A tyrosine sits in the last helix of the target chain, flanked along that helix by isoleucines and a leucine. Its ring offers a broad surface for packing, and its hydroxyl can make hydrogen bonds. The target is an IS110 family transposase from the Chryseobacterium group, possibly a single domain of it, and the binder is a 120-residue nanobody.

Target sequence: MKNYKNYLGFDVSKNTLDYCLLIPERDTVKRGSVANEKKSLQTLFAAFSKEGLMIEDTLVVFEHTGIYSTILAVFLCGNGWNYAEVPAIEIKRSRGLSRGKSDTIDAQEIAKYAMRNEDKIQLSEVPEIIYQQLTS

Starting nanobody: QVQLQESGGGLVQPGGSLRLSCAASGSSFSSAILGWYRQDPGKGRELVALILRFGTARYAGSVKGRFTISRDNAKNTVYLEMSSLKPEDTAVYYCNAVQFDIDLEMLQFWGQGTQVTVSS

Modelled complex:
């Protein structure tokens, strides 16, 4: 039996966060794009909560993209969401394709990866920048 | 208003054991980083142990192998199991919870402290 009902993938860029929400039991695929900033994330996740997404049954996955993914990681961790930063190569391998020329992985591919591989995904516990502040 | 309340301190002989508990009221800290600090009179607080939201723990070198931190998010409680206690473990022990907001600002909450005295 799967641990999650909702799978949320983010494709993180400097200025935007593209997302794909999969809810397999309802055959739901929702896609969109928001600014890569705190207020846009607050609004997006408020809307998800209004649609019935519960923290305990939602898995959020994205690639680590350095400073560009930090706002998302801090938001998710600070608000208690289950999330994981996954290397791009692991997402590409899960499709059975290796396309070195195209490092482009869209948010739907990331969400599908989360849905198909939840048993192999190790949840992130804290953004590294926050852990360094606590231990320095 | 968020409050942390420690319990379980007391007087114990060297080699003995104690279990400290810290319960939160007012809000859930299931996503928080939880910890125990201790303080001798006239000195600063020192980290004893911390535990991340999914159970990864870190210990001060002086207590590693003797102390165990754990959390029960359903009860909003963090524990410190202390064994093989030594006189140098004598201190006031404080529970700590750390949350951070989206702006990377840490919010820290502290208990009132519980005395642990290890004396023959």

Every structure here is computed, and every statement about binding rests on a predicted interface, not a measurement. Residues are numbered sequentially along each chain, with no antibody numbering scheme. Each round makes substitutions in the template, the best nanobody so far, and is judged against it. The starting design has no dependable predicted position on the target.

## Round 1: position 53

Given Arg53 to Ile in CDR2, the variant is expected to bind more weakly than the template. A long, positive side chain becomes a branched, nonpolar one. Neither design docks convincingly, so no contact explains the loss, and the template stays.

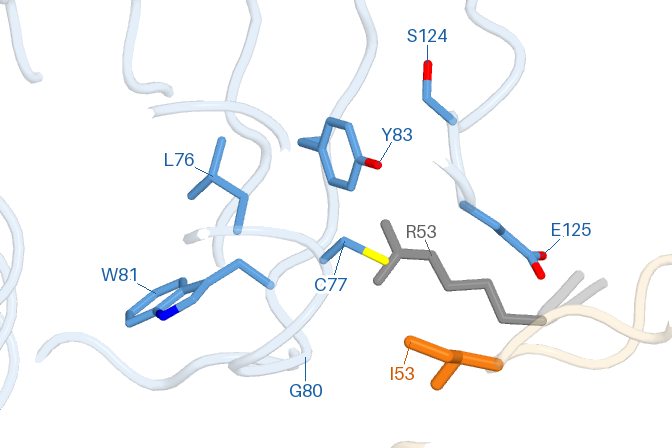
Arg53 to Ile near target Cys77, Trp81 and Tyr83, with the old side chain gray, the new one orange and target residues blue. Only one of the repeated predictions is pictured each time, with dashes for its possible hydrogen bonds; the text goes by what most predictions agree on, which may be fewer bonds.

## Round 2: positions 54 and 103

Phe54 to Asp in CDR2 and Asp103 to Gly in CDR3 together signal a possible loss of predicted affinity. One trades a ring for a negative charge, and the other removes a charge and loosens the backbone. With no reliable pose we cannot blame either, and both are dropped.

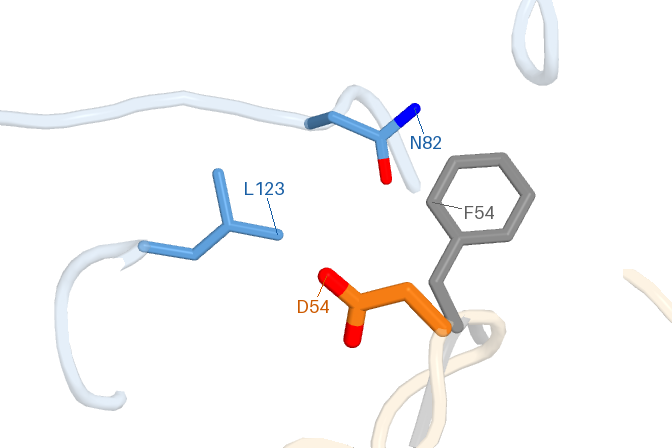
Phe54 to Asp, with target Asn82 and Leu123.

## Round 3: position 31

Once Ser31 to Lys is in CDR1, predicted affinity is about unchanged. The added positive charge has no identifiable partner, since the binder's placement remains uncertain. Ser31 stays.

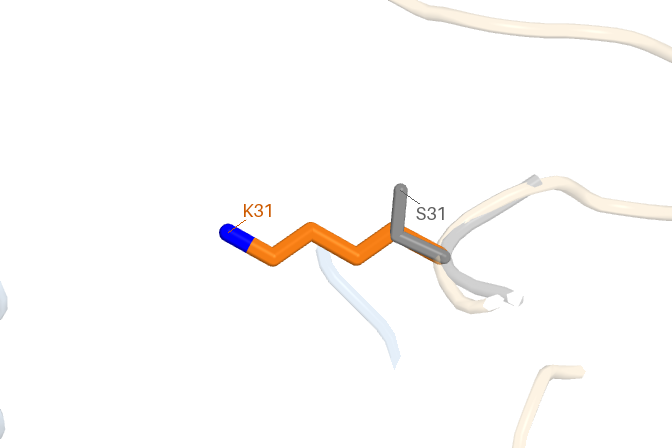
Ser31 to Lys, with no target residue near enough to draw.

## Round 4: positions 54 and 100

With Phe54 to Arg in CDR2 and Phe100 to Ile in CDR3, the variant is predicted to bind about as well as the template. Two aromatic rings go, but without a settled interface this says little about their worth. Neither substitution is kept.

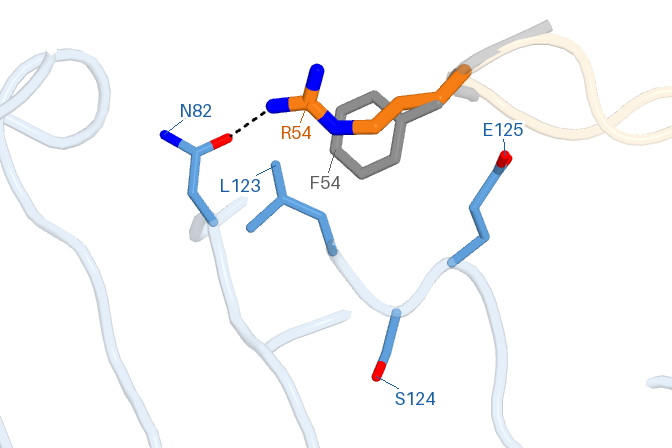
Phe54 to Arg, with target Asn82, Leu123, Ser124 and Glu125.

## Round 5: positions 52 and 56

Leu52 to Lys and Thr56 to Glu, both in CDR2, likely diminish binding, according to the model. Two neutral side chains become charged, and charges are costly to bury without partners. No trustworthy pose lets us check that idea, and the pair is discarded.

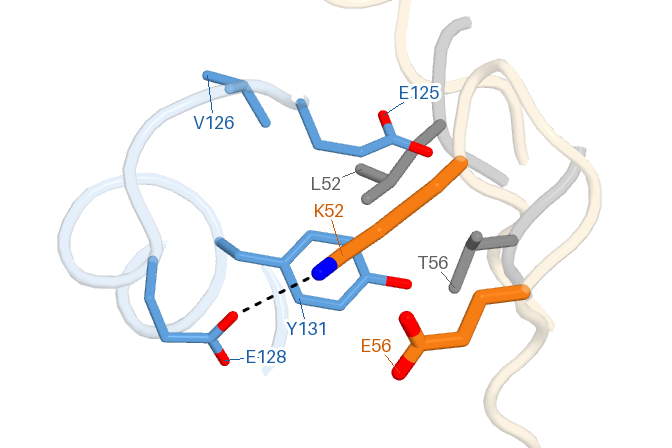
Leu52 to Lys and Thr56 to Glu, with target Glu125, Val126, Glu128 and Tyr131.

## Round 6: positions 56 and 102

Given Thr56 to Ser in CDR2 and Ile102 to Thr in CDR3, the variant is expected to roughly equal the template in binding. Both side chains shrink, and position 102 turns polar. The complex is still undefined, and the template stands.

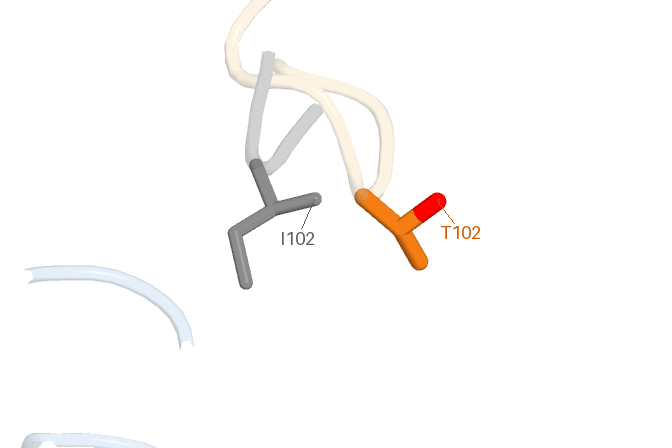
Ile102 to Thr, with no target residue within drawing range.

## Round 7: position 31

Ser31 to Arg in CDR1 registers as probably neutral for predicted affinity. Like lysine before it, arginine adds length and positive charge without producing a credible pose. It is not retained.

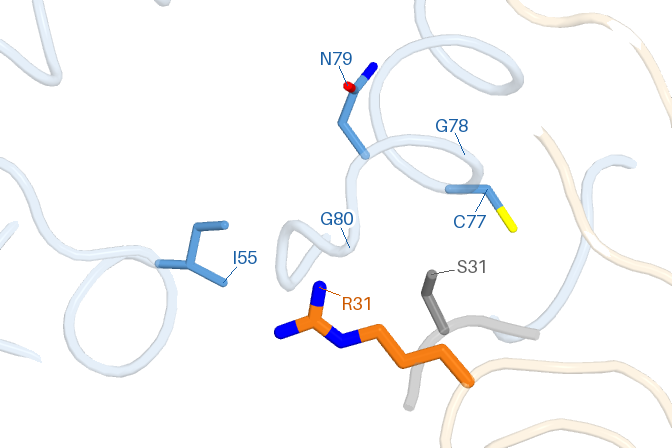
Ser31 to Arg, with target Ile55, Cys77, Gly78, Asn79 and Gly80.

## Round 8: position 103

With Asp103 to Thr in CDR3, computed affinity stays about the same. A small neutral side chain replaces the negative one, but there are no dependable contacts to compare. Asp103 remains.

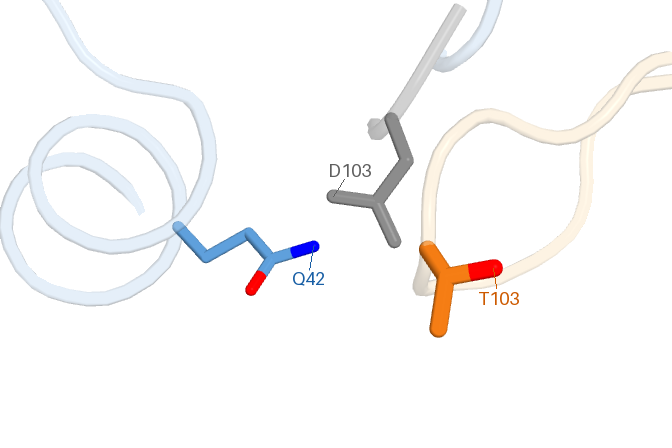
Asp103 to Thr, with target Gln42.

## Round 9: positions 31 and 53

The variant with Ser31 to Thr in CDR1 and Arg53 to Lys in CDR2 is probably the template's equal in predicted binding. Both substitutions are conservative, preserving a hydroxyl and a positive charge respectively. Docking stays unresolved, and neither is carried forward.

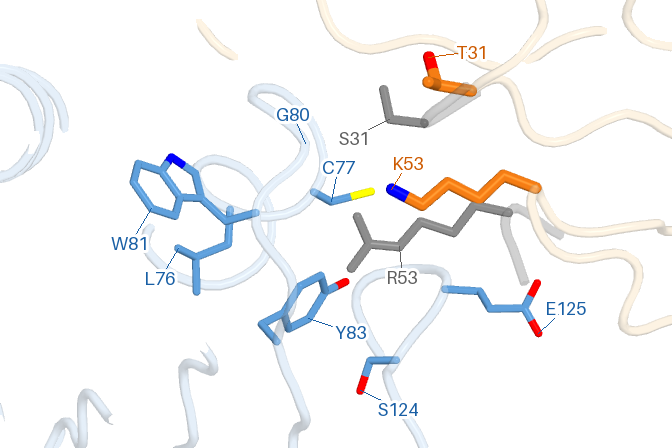
Arg53 to Lys and Ser31 to Thr, with target Cys77, Trp81, Tyr83 and Glu125.

## Round 10: position 52

The model says that Leu52 to Ala in CDR2 likely weakens binding. Cutting leucine back to a methyl group removes nonpolar surface, which may matter here, though neither structure is certain enough to show a lost contact. Leu52 stays.

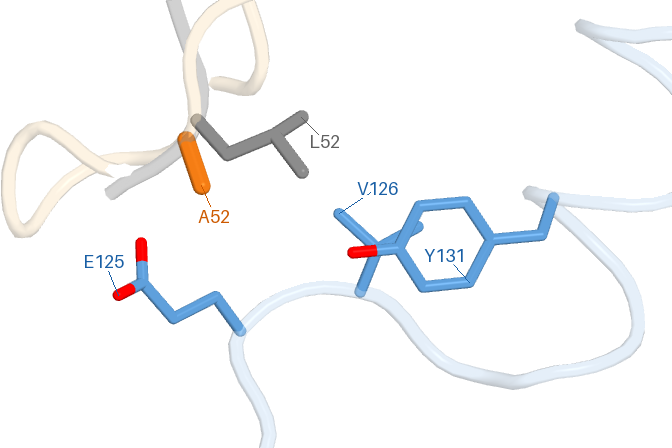
Leu52 to Ala, with target Glu125, Val126 and Tyr131.

## Round 11: positions 50 and 98

Given Leu50 to Lys in CDR2 and Val98 to Phe in CDR3, the variant is expected to fall short of the template in binding. One nonpolar position gains a charge and another gains bulk. Lacking a firm pose, we cannot say which hurts, and both are rejected.

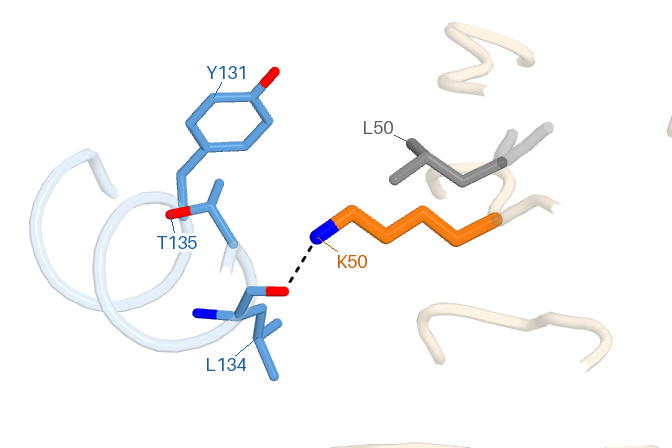
Leu50 to Lys, with target Tyr131, Leu134 and Thr135.

## Round 12: positions 30 and 106

Ser30 to Phe in CDR1 and Met106 to Leu in CDR3 point to a large gain in predicted affinity. Where the template has no definite placement, this variant has a confident one. The binder's Phe30 lies against target Gly78, Asn79 and Gly80, where a helix ends in a loop. Glycines have no side chain, so they leave backbone open for a flat ring to cover.

The binder's Leu106 rests on Ile130, Gln133 and Leu134 in the target's last helix. Leucine is less flexible than methionine and plausibly suits this largely nonpolar surface. We cannot divide the credit, and both substitutions enter the template.

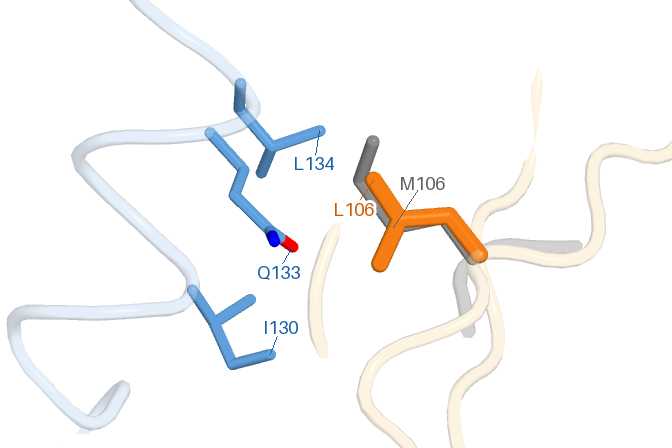
Met106 to Leu, with target Ile130, Gln133 and Leu134.

## Round 13: positions 30 and 104

Once Phe30 to Tyr in CDR1 and Leu104 to Trp in CDR3 are in place, predicted affinity is lower. Phe30 covers target Gly78, Asn79 and Gly80, whereas Tyr30 touches only Gly80. Leu104 nestles against target Val74, Ile129 and Ile130, while Trp104 instead meets Lys38, Ile71 and Phe75.

The binder also loses a hydrogen bond from Arg53 to target Asn82, and the packing of Ile102 on target Phe75. The larger side chains may be displacing their neighbors, but either could be responsible. The template is unchanged.

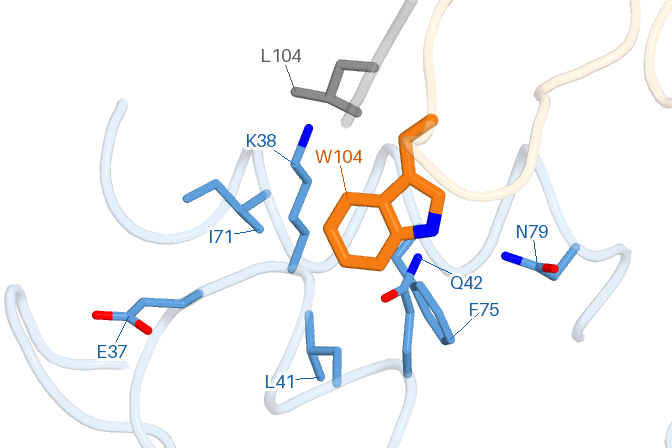
Leu104 to Trp, with target Lys38, Leu41, Ile71 and Phe75.

## Round 14: positions 54 and 105

With Phe54 to Lys in CDR2 and Glu105 to Lys in CDR3, the variant is predicted to be a stronger binder than the template. Phe54 packs against target Leu123 and Glu125, and makes a backbone hydrogen bond with the latter. Lys54 instead forms a salt bridge with target Glu56 and leans on Asn82. Position 105 has no lasting target contact before or after.

In the binder's framework, Tyr37 gains a hydrogen bond to the backbone of target Leu134, and Leu47 settles on target Tyr131 and Thr135. In exchange, Phe30 leaves target Gly78, Ile33 leaves target Leu134, and Arg53 loses its hydrogen bond to the backbone of target Gly80. The salt bridge may help, but so may the shifted fit or the more positive overall charge. Both lysines are carried forward.

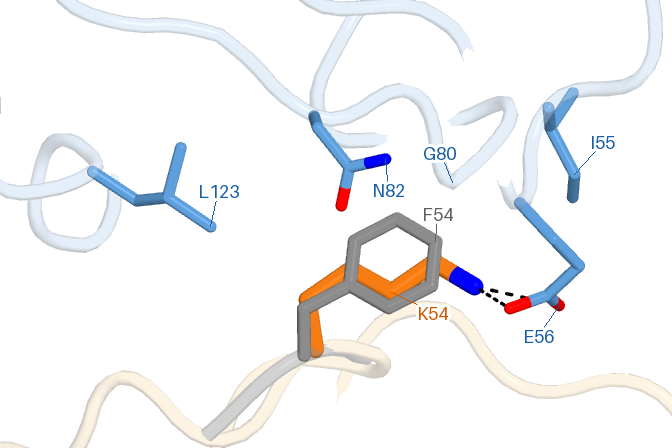
Phe54 to Lys, with target Glu56, Asn82 and Leu123.

## Round 15: positions 52 and 98

By the model's account, Leu52 to Val in CDR2 and Val98 to Leu in CDR3 likely diminish binding greatly. In the template, Leu52 touches target Cys77 and Val126, and Val98 touches target Leu134. The variant can no longer be placed with confidence.

The swap preserves overall composition, so we infer that shape matters: valine may be too short at 52, or leucine too long at 98. Both are dropped.

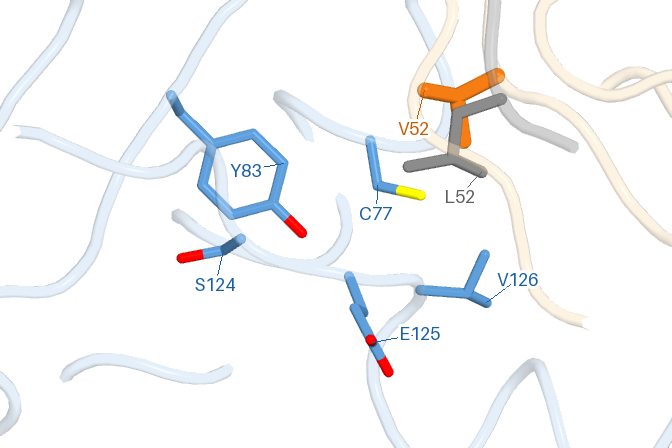
Leu52 to Val, with target Cys77, Tyr83 and Val126.

## Round 16: position 53

Given Arg53 to Tyr in CDR2, the variant is expected to surpass the template in binding by a wide margin. Arg53 forms a salt bridge with target Glu56, which Tyr53 gives up to lie against target Ile55 and Gly80. The binder's Lys54 gains packing on target Tyr83 and a hydrogen bond to the backbone of target Ser124, and Ile33 returns to target Leu134.

This substitution comes alone, so it earns the credit. A ring probably covers this patch better than a flexible charged chain does. Nonpolar character alone may not suffice, since isoleucine fares worse in round 1, although on a template without a defined pose. Tyr53 joins the template.

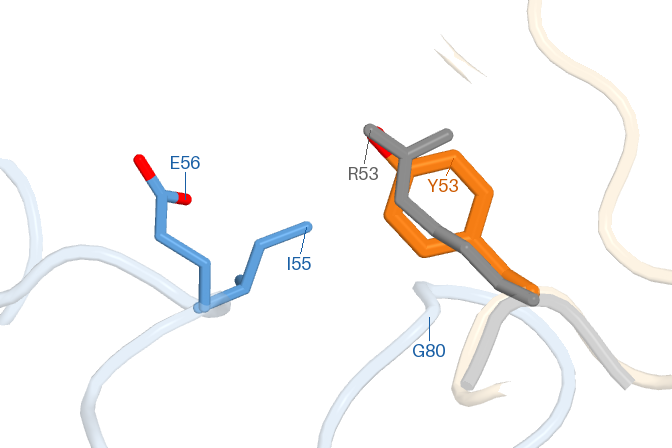
Arg53 to Tyr, with target Ile55, Glu56 and Gly80.

## Round 17: positions 52 and 58

Leu52 to Ala and Arg58 to Asp, both in CDR2, signal a large loss of predicted affinity. Leu52 fits against target Cys77 and Val126, but Ala52 only grazes Glu125, Val126 and Tyr131. Arg58 pairs with target Glu128 and lies on Tyr131. Asp58 holds no steady contact, and its negative charge may repel that glutamate.

The binder's Ala32, Tyr37 and Leu47 lose contacts with target Gly78, Leu134 and Tyr131 respectively. New packing by Phe30 on target Gly78 and Gly80, and by Ile33 on target Val126, does not compensate. Round 10 suggests that the alanine contributes to the loss, while the aspartate's share is unknown. Neither is kept.

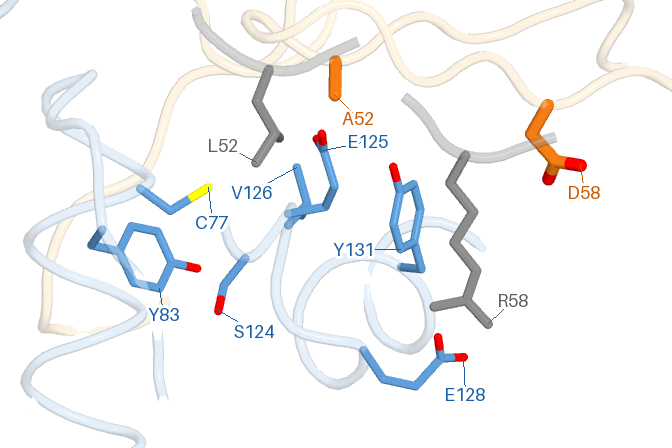
Leu52 to Ala and Arg58 to Asp, with target Cys77, Val126, Glu128 and Tyr131.

## Round 18: position 104

After Leu104 to Phe in CDR3, computed affinity is essentially unchanged. The ring keeps leucine's contact with target Val74 but exchanges Ile129 and Ile130 for Lys38, Ile71 and Phe75.

The binder's Ile33 gains target Cys77, and backbone hydrogen bonds link its Ile102 to target Gln42 and its Asp103 to target Lys38. Meanwhile Val98 leaves target Leu134, Phe100 leaves target Cys77, and Asp101 loses its salt bridge to target Lys38. Gains and losses apparently cancel, and Leu104 stays.

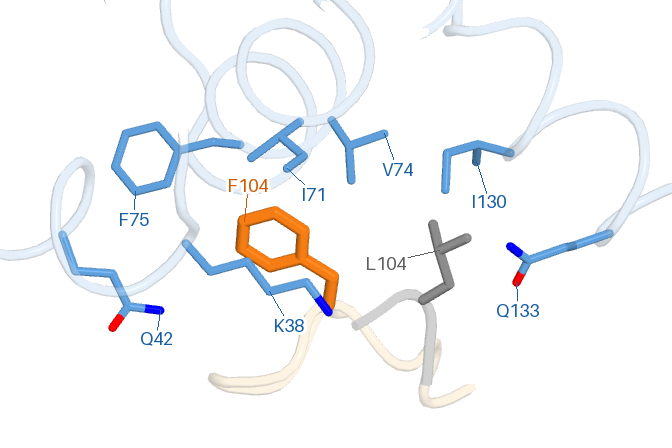
Leu104 to Phe, with target Lys38, Ile71, Val74, Phe75 and Ile130.

## The resulting design and its interface

The best design is the template from round 16, carrying Ser30 to Phe, Arg53 to Tyr, Phe54 to Lys, Glu105 to Lys and Met106 to Leu. It has a confidently modelled interface and is predicted to bind far better than the start.

Final nanobody: QVQLQESGGGLVQPGGSLRLSCAASGSSFFSAILGWYRQDPGKGRELVALILYKGTARYAGSVKGRFTISRDNAKNTVYLEMSSLKPEDTAVYYCNAVQFDIDLKLLQFWGQGTQVTVSS

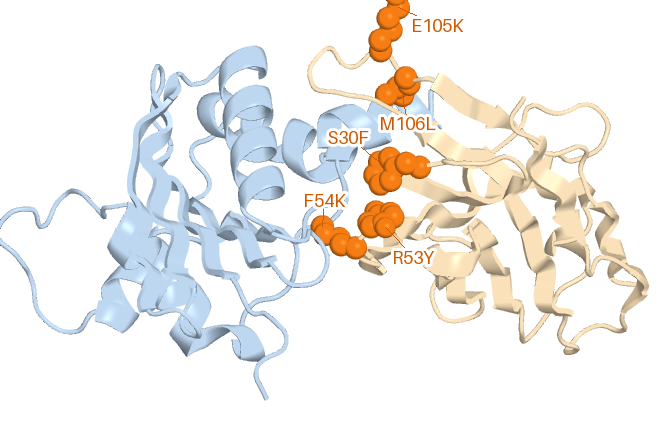
The whole final complex, with the target pale blue, the binder pale orange and side chains that differ from the start shown as orange spheres.

The predictions favor a nonpolar core spread across two target helices. On the last helix, the binder's Leu47 and Leu50 meet Tyr131, while its Ile33, Val98 and Leu106 gather around Leu134, whose backbone accepts a hydrogen bond from Tyr37. The binder's Phe100, Ile102 and Leu104 cover the helix bearing target Ile71, Val74 and Phe75. Leucine or phenylalanine serves at 104. Position 52 appears to need leucine's reach to target Cys77 and Val126, since every variant replacing it fares worse.

Around the target's Gly78 to Gly80 turn, the predictions favor rings: tyrosine at binder position 53, the best-isolated gain, and phenylalanine at 30, which arrives with Leu106. They also favor charges with suitable surroundings. The binder's Arg58 pairs with target Glu128, its Asp101 and Asp103 pair with target Lys38, and its Lys54 reaches the backbone of target Ser124.

The predictions argue against shrinking position 52 and, on evidence from paired substitutions only, against charges at 50 or 52, acids at 54, 56 or 58, and larger side chains at 98. They also disfavor tyrosine at 30 combined with tryptophan at 104.